The binder covers a surface of outer membrane porin F from Candidatus Venteria ishoeyi made up of an exposed strand edge and neighbouring helices, where hydrophobic side chains lie among charged ones. In the starting design, a 64-residue minibinder, a strand pairs with that edge and a long helix lies across the target's helices.

Target sequence: MKLDELANVFTKYPENIITLEGHTDSDGSDAYNQKLSEQRAAAIERYLRHKNLNIARLTSVGYGESHPIASNATASGKAQNRRVEIKISVDPKRVPQTGVPQGTPYN

Starting binder: QSSYFVLRILPLFGKDGTPLGFPVEPEKYSSPEQAARAKEFVELFKKNEPEILRKIAEELKKNQ

Predicted structure:
């Protein structure tokens, strides 16, 4: 039943969009890190799909070492770069109107 | 228009590929409902973090 808690929340909000972005530190070659980042993101994608979640959009991509969020010159910064970003958002077309605000459209 | 909820969850990995945990970095919200939804996801992921990390590690080893 604990494994189903994630499924229950995602089923409650079927409008969710999940984007999985894999990243590495700068150790190793660019080609190796690209593959590793893709594998990390894909592992999480397989986990989520195995849970039979009703997710409107689920995508994964790897960026290798190309998008650091911290310095690769320190062990602490490298640790922060070895990550997957799981971005959970909602499709704006599927969000129920709860009152306010629409805002003014501007270009 | 483009009002929407965004939540970032950042699984971190050791040098050997071991998942170490996932701090949660919520984005800005445009409504109280979006903030409440974000809190619900945060609480759920924190409550289940050890199990989620173990399952992710299992999936990564299957692809090695």
């Amino acid at each position: 039943m604990k494994l189903d808690e994630l499924a229950n929340v995602f089923t409650k909000y079927p409008e969710n969009i999940i984007t999985l972005e894999g990243h590495t530190d700068s150790d190793g070659s660019d080609a190796y890190n690209q593959k590793l980042s893709e594998q990390r993101a894909a592992a999480i994608e397989r986990y989520l799909r195995h849970k039979n979640l009703n997710i409107a959009r689920l995508t994964s991509v790897g960026y290798g070492e190309s998008h650091p969020i911290a310095s690769n010159a320190t062990a602490s910064g490298k640790a922060q770069n070895r990550r997957v970003e799981i971005k959970i958002s909602v499709d704006p077309k599927r969000v129920p109107q709860t009152g306010v605000p629409q805002g003014t459209p501007y270009n | 228009q483009s009002s929407y909820f965004v939540l970032r969850i950042l699984p971190l990995f050791g040098k050997d590929g071991t998942p170490l945990g996932f701090p949660v970095e919520p984005e800005k919200y445009s409504s109280p409902e979006q903030a409440a939804r974000a809190k619900e996801f945060v609480e759920l992921f924190k409550k289940n973090e050890p199990e989620i990390l173990r399952k992710i590690a299992e999936e990564l080893k299957k692809n090695q």

All structures and binding effects described here are computed, and none has been measured. Each variant is made from, and compared with, the best design so far, called the parent.

## Positions 8 and 48

What happens when R8Q and N48Q are combined? Predicted affinity is lower. In the parent, binder Arg8 rests against target Lys87, and binder Asn48 hydrogen-bonds to target Glu5. The variant cannot be placed reliably on the target, and neither replacement can be blamed alone.

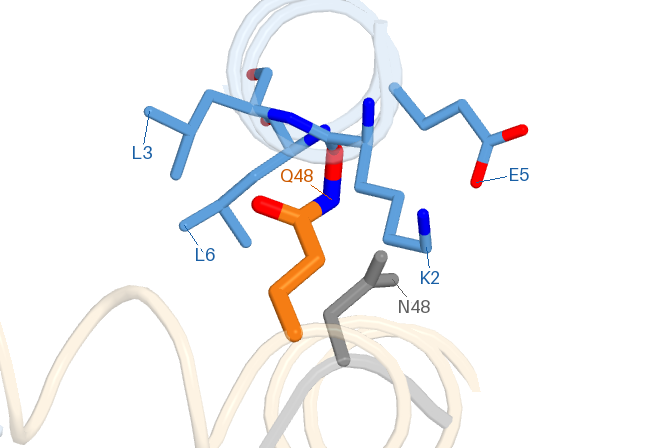
N48Q near target Lys2, Leu3, Glu5 and Leu6, with the old side chain gray, the new one orange and target residues blue. Here and below, any dashes link polar atoms that lie close in one sampled model; the text follows the consensus of the predictions, so the two can differ.

## Valine at 40

How does E40V fare? Predicted binding is about the same, so the parent stays. Binder Glu40 forms a salt bridge with target Lys12 and a hydrogen bond with Tyr13. Valine instead meets target Leu6, Val9 and Phe10, and this hydrophobic contact may offset the lost polar bonds.

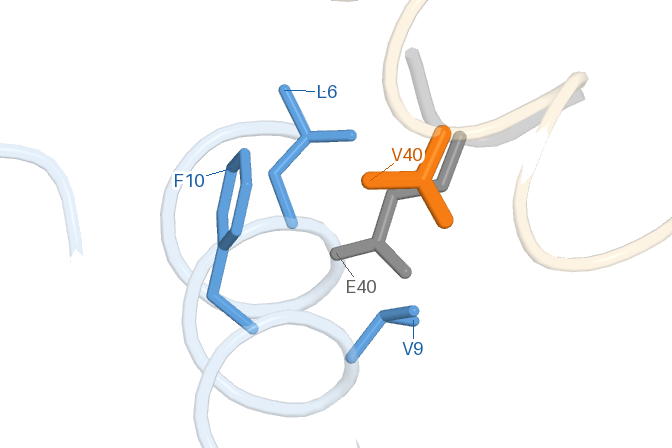
E40V near target Leu6, Val9 and Phe10, with the old binder laid onto the new pose.

## Methionine at 40

What about E40M? The predicted effect is neutral, and glutamate is retained. Methionine lies against target Val9 and Tyr13, again apparently an even trade of polar bonds for nonpolar contact.

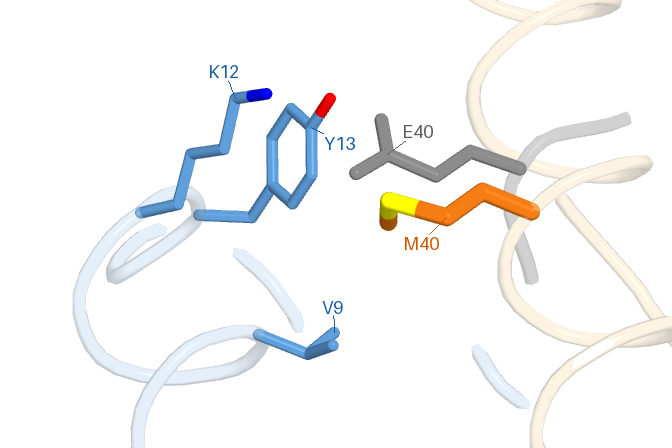
E40M beside target Val9, Lys12 and Tyr13.

## Positions 9, 56 and 60

What do I9A, I56Q and L60R do together? The variant is predicted to bind worse. In the parent, binder Ile9 pairs with the backbone of target Ile86, while binder Ile56 and Leu60 touch target Ile44 and Ala43, respectively. Losing hydrophobic bulk may be the cost, but the variant has no dependable modelled position to confirm this.

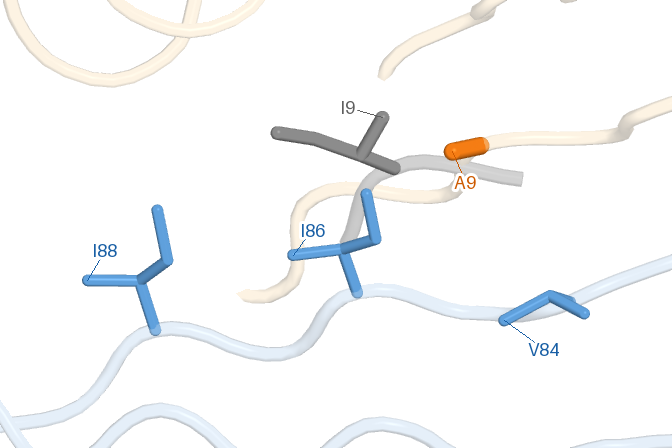
I9A beside target Val84, Ile86 and Ile88.

## Positions 26 and 41

How do P26I and F41Y affect binding? The predicted effect is positive, and both carry forward. Binder Tyr41 keeps phenylalanine's contacts with target Val9, Phe10, Tyr13 and Ile88, and adds a hydrogen bond to Asn16. Binder position 26 has no lasting target contact before or after, but could influence the fold, so the credit cannot be assigned.

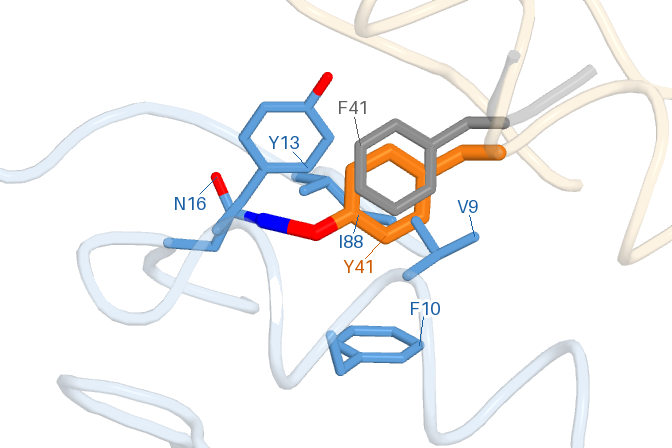
F41Y among target Val9, Phe10, Tyr13, Asn16 and Ile88.

## Positions 7 and 13

What follows from L7A with F13Y? Predicted affinity is lower, and both are dropped. In the parent, binder Leu7 lies on target Ile88, and binder Phe13 nestles against target Arg40, Arg82, Arg83 and Val84. Either the shortened side chain or the added hydroxyl could disturb the fit, but the variant's placement is too uncertain to tell.

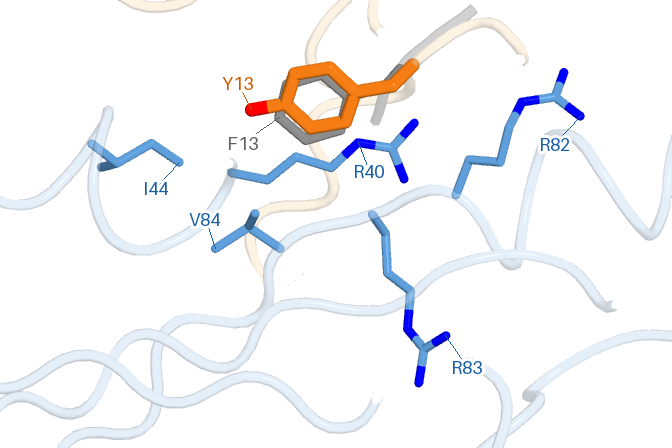
F13Y among target Arg40, Ile44, Arg82, Arg83 and Val84.

## Positions 44 and 48

How does L44A with N48R compare? This variant is predicted to bind better and becomes the parent. Binder Ala44 keeps leucine's contacts with target Glu5 and Leu6 but loses Val9. Where binder Asn48 touches target Lys2, arginine forms salt bridges with target Asp4 and Glu5, though it also nears the positive Lys51. Matching this acidic patch plausibly helps, but the replacements are not tested separately.

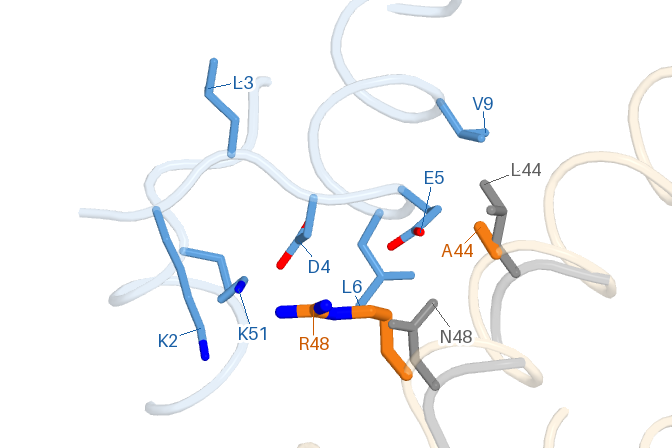
N48R and L44A near target Asp4, Glu5, Leu6, Val9 and Lys51.

## Valine at 11

Does P11V change anything? Predicted affinity is higher, and valine is kept. Both residues touch target Ile44 and Ile86 and pair with the backbone of Val84, so the contacts do not explain the gain. Valine may simply suit a strand better than proline does.

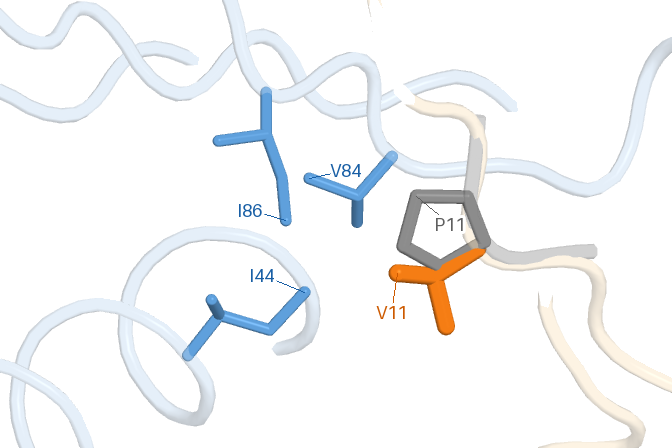
P11V beside target Ile44, Val84 and Ile86.

## Lysine at 7

What does L7K do? Its predicted effect is negative, so leucine stays. Lysine preserves the backbone hydrogen bond to target Ile88 but loses leucine's packing against that residue. A charged side chain probably makes a poor partner for this hydrophobic spot.

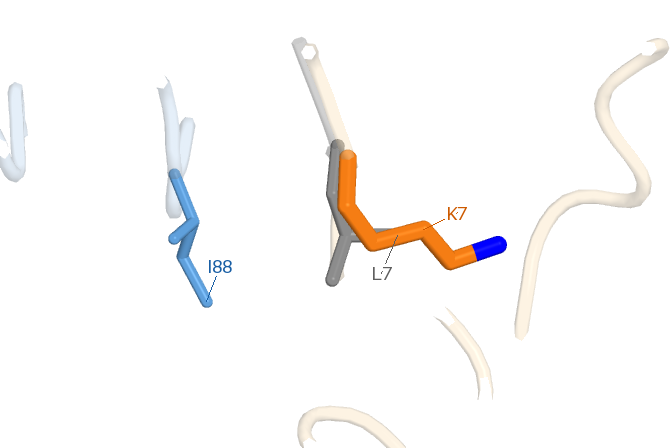
L7K beside target Ile88.

## Glutamine at 10

And L10Q? Predicted affinity hardly moves, and the parent stands. Binder Leu10 rests on target Arg83 and Glu85, whereas glutamine only grazes these and their neighbours. Leucine's contact with this charged surface therefore seems to contribute little.

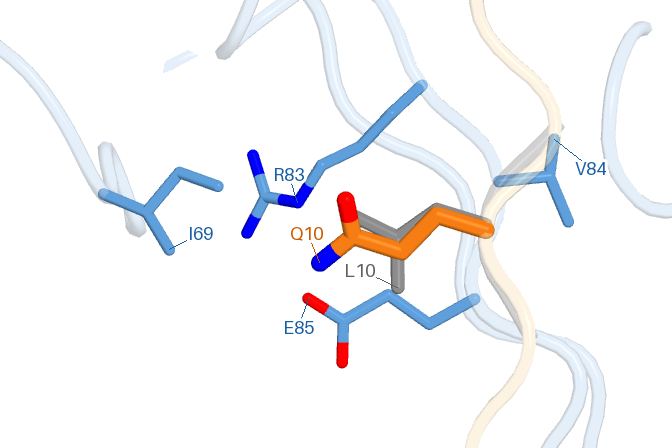
L10Q near target Ile69, Arg83, Val84 and Glu85.

## Positions 11 and 41

What comes of pairing V11I with Y41F? The variant is predicted to bind about equally well and is not adopted. Isoleucine, also a good strand former, repeats valine's contacts with target Ile44, Val84 and Ile86. Binder Phe41 fills the same hydrophobic site as tyrosine without the hydrogen bond to target Asn16, suggesting that this bond is dispensable.

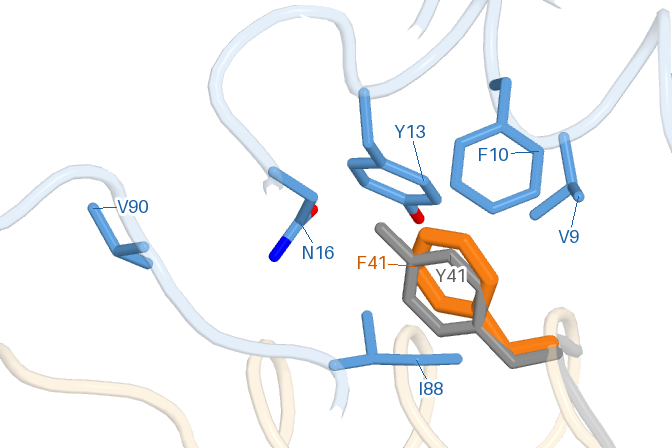
Y41F among target Val9, Phe10, Tyr13, Asn16, Ile88 and Val90.

## Serine at 63

How does N63S fare at the end of the binder's helix? The predicted effect is positive, and serine joins the parent. Binder Asn63 hydrogen-bonds to target Arg46, while serine merely brushes target Gln39 and Arg46. These contacts offer no clear reason for the gain.

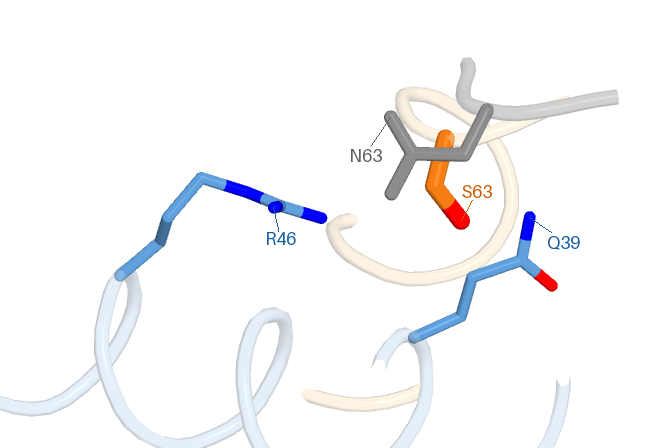
N63S near target Gln39 and Arg46.

## Positions 10 and 41

What if L10K accompanies Y41F? Predicted binding is essentially unchanged, and neither is kept. Binder Lys10 reaches target Ile69 and Glu85, replacing leucine's contact with Arg83. Binder Phe41 again gives up the hydrogen bond to target Asn16, which hints that the ring matters more than the hydroxyl.

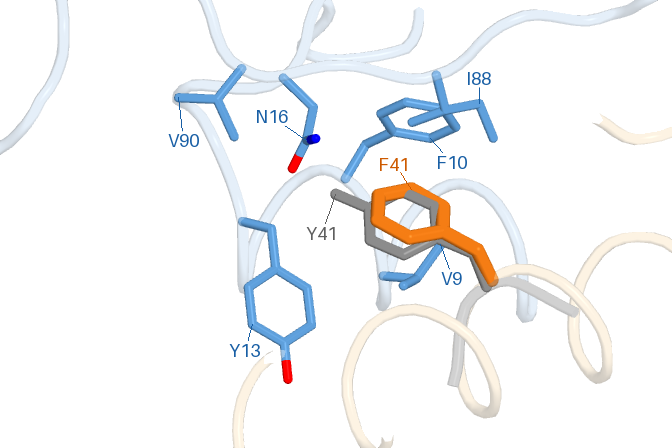
Y41F with target Val9, Phe10, Tyr13, Asn16, Ile88 and Val90.

## Positions 12 and 37

What is the effect of L12E with R37Y? The variant is predicted to bind worse and is set aside. Before and after, binder position 12 only skims target Ala79, Gln80, Arg82 and Arg83, and position 37 touches target Tyr13. The cost may be indirect, since binder Lys15 loses its salt bridge to target Asp27 and binder Glu40 its hydrogen bond to target Tyr13.

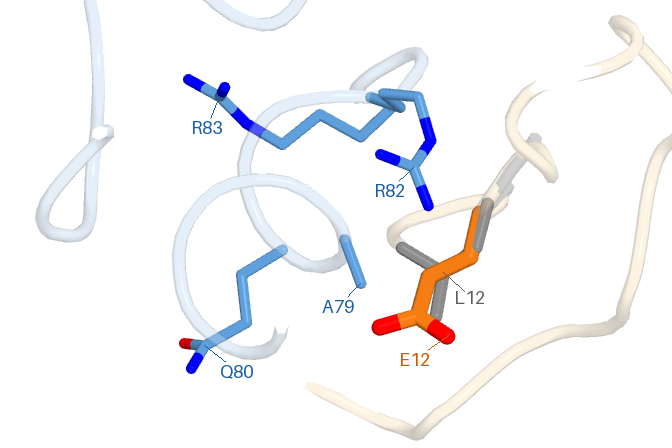
L12E near target Ala79, Gln80, Arg82 and Arg83.

## Positions 35 and 37

How do A35K and R37E perform together? Predicted affinity is higher, and both are retained. Binder position 35 makes no persistent target contact either way, and Glu37 touches target Tyr13 as arginine does, so local contacts leave the gain unexplained. Elsewhere, binder Phe5 gains a backbone hydrogen bond to target Val90, which may firm up the strand pairing, although binder Glu40 and Tyr41 lose some contacts.

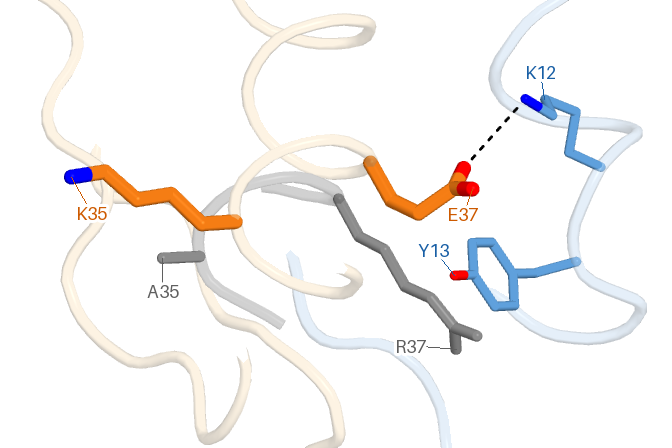
R37E and A35K, shown with target Lys12 and Tyr13.

## Positions 10, 22 and 34

What about L10R, F22L and Q34T at once? Their predicted effect is positive, and all carry forward. Binder Arg10 turns leucine's simple contact with target Glu85 into a salt bridge and reaches Ile69, despite the target's positive Arg83 nearby. Binder position 22 still lacks a steady partner, and Thr34 now just brushes target Pro92. The salt bridge may contribute, but no variant isolates it.

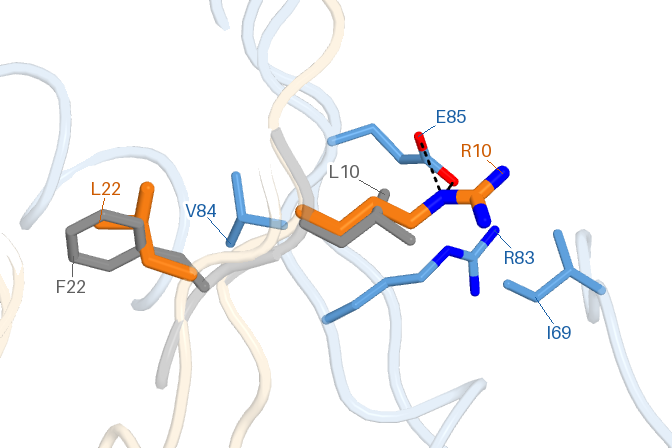
L10R and F22L, shown with target Ile69, Arg83, Val84 and Glu85.

## Glutamine at 6

Does V6Q make a difference? Predicted affinity stays level, so valine remains. Binder Val6 lies against target Lys87 and Ser89, while glutamine hydrogen-bonds to Ser89. This polar face of the target strand seems to accept either kind of contact.

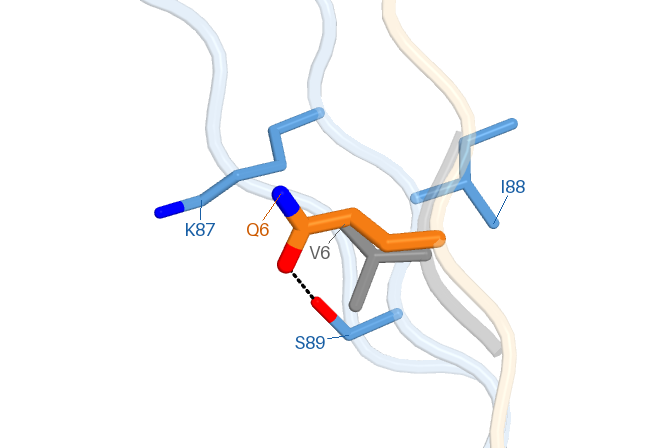
V6Q beside target Lys87, Ile88 and Ser89.

## Glutamate at 13

What happens with F13E? Predicted affinity is far lower, and phenylalanine stays. Binder Phe13 fits against target Arg40, Arg82, Arg83 and Val84 and makes backbone hydrogen bonds with Arg82. Glutamate scarcely reaches Arg82, and the binder shifts, losing contacts with target Ile44, Ile88 and Val90. Despite their positive charge, these arginines appear to serve as a surface for a ring to rest on.

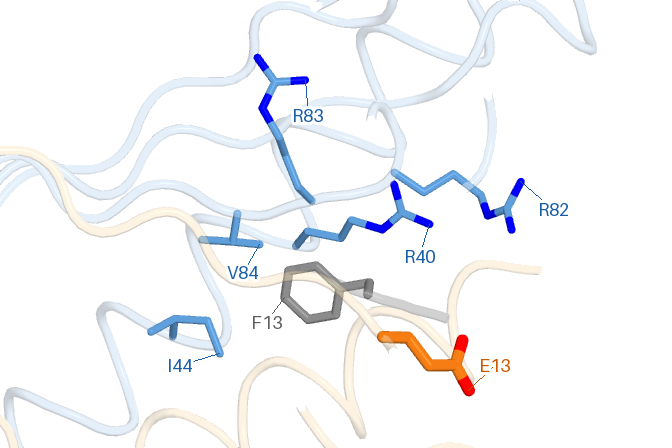
F13E among target Arg40, Ile44, Arg82, Arg83 and Val84.

## What the target wants

The best design carries L10R, P11V, F22L, P26I, Q34T, A35K, R37E, F41Y, L44A, N48R and N63S. It is predicted to bind far better than the start, and its interface is modelled with confidence.

Final binder: QSSYFVLRIRVLFGKDGTPLGLPVEIEKYSSPETKAEAKEYVEAFKKREPEILRKIAEELKKSQ

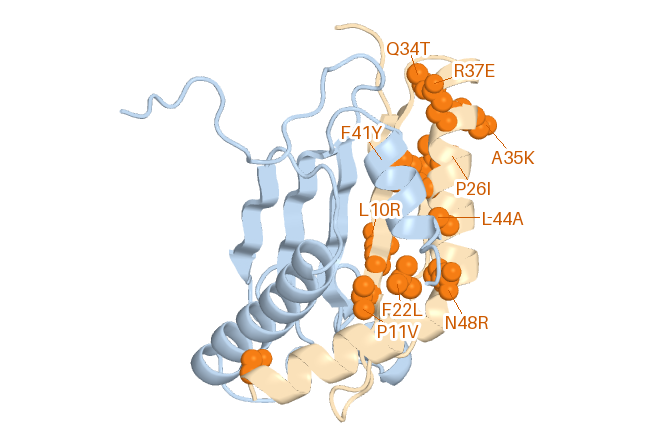
The whole final complex, with the target pale blue, the binder pale orange and side chains that differ from the start as orange spheres.

The predictions favor a binder strand whose positions 5, 7, 9 and 11 pair with the backbone of target Val90, Ile88, Ile86 and Val84. Leucine suits position 7, valine or perhaps isoleucine suits 11, and phenylalanine at 13 appears to anchor the following loop. Positions 6 and 10 tolerate polar side chains, with arginine at 10 part of a favorable combination.

Along the binder's helix, the favored designs keep an aromatic ring at 41 against target Val9, Phe10 and Tyr13, and hydrophobic side chains at 45, 52, 56 and 60 over target Leu6, Ala43 and Ile44. Complementary charges line the rim: binder Lys47 and Arg48 meet target Glu5, while binder Lys15, Glu40 and Glu59 meet target Asp27, Lys12 and Arg46, respectively, although the charge at 40 is replaceable.

The predictions argue against proline at 11, lysine at 7, giving up hydrophobic bulk at several interface positions at once and, most strongly, exchanging the ring at 13 for glutamate.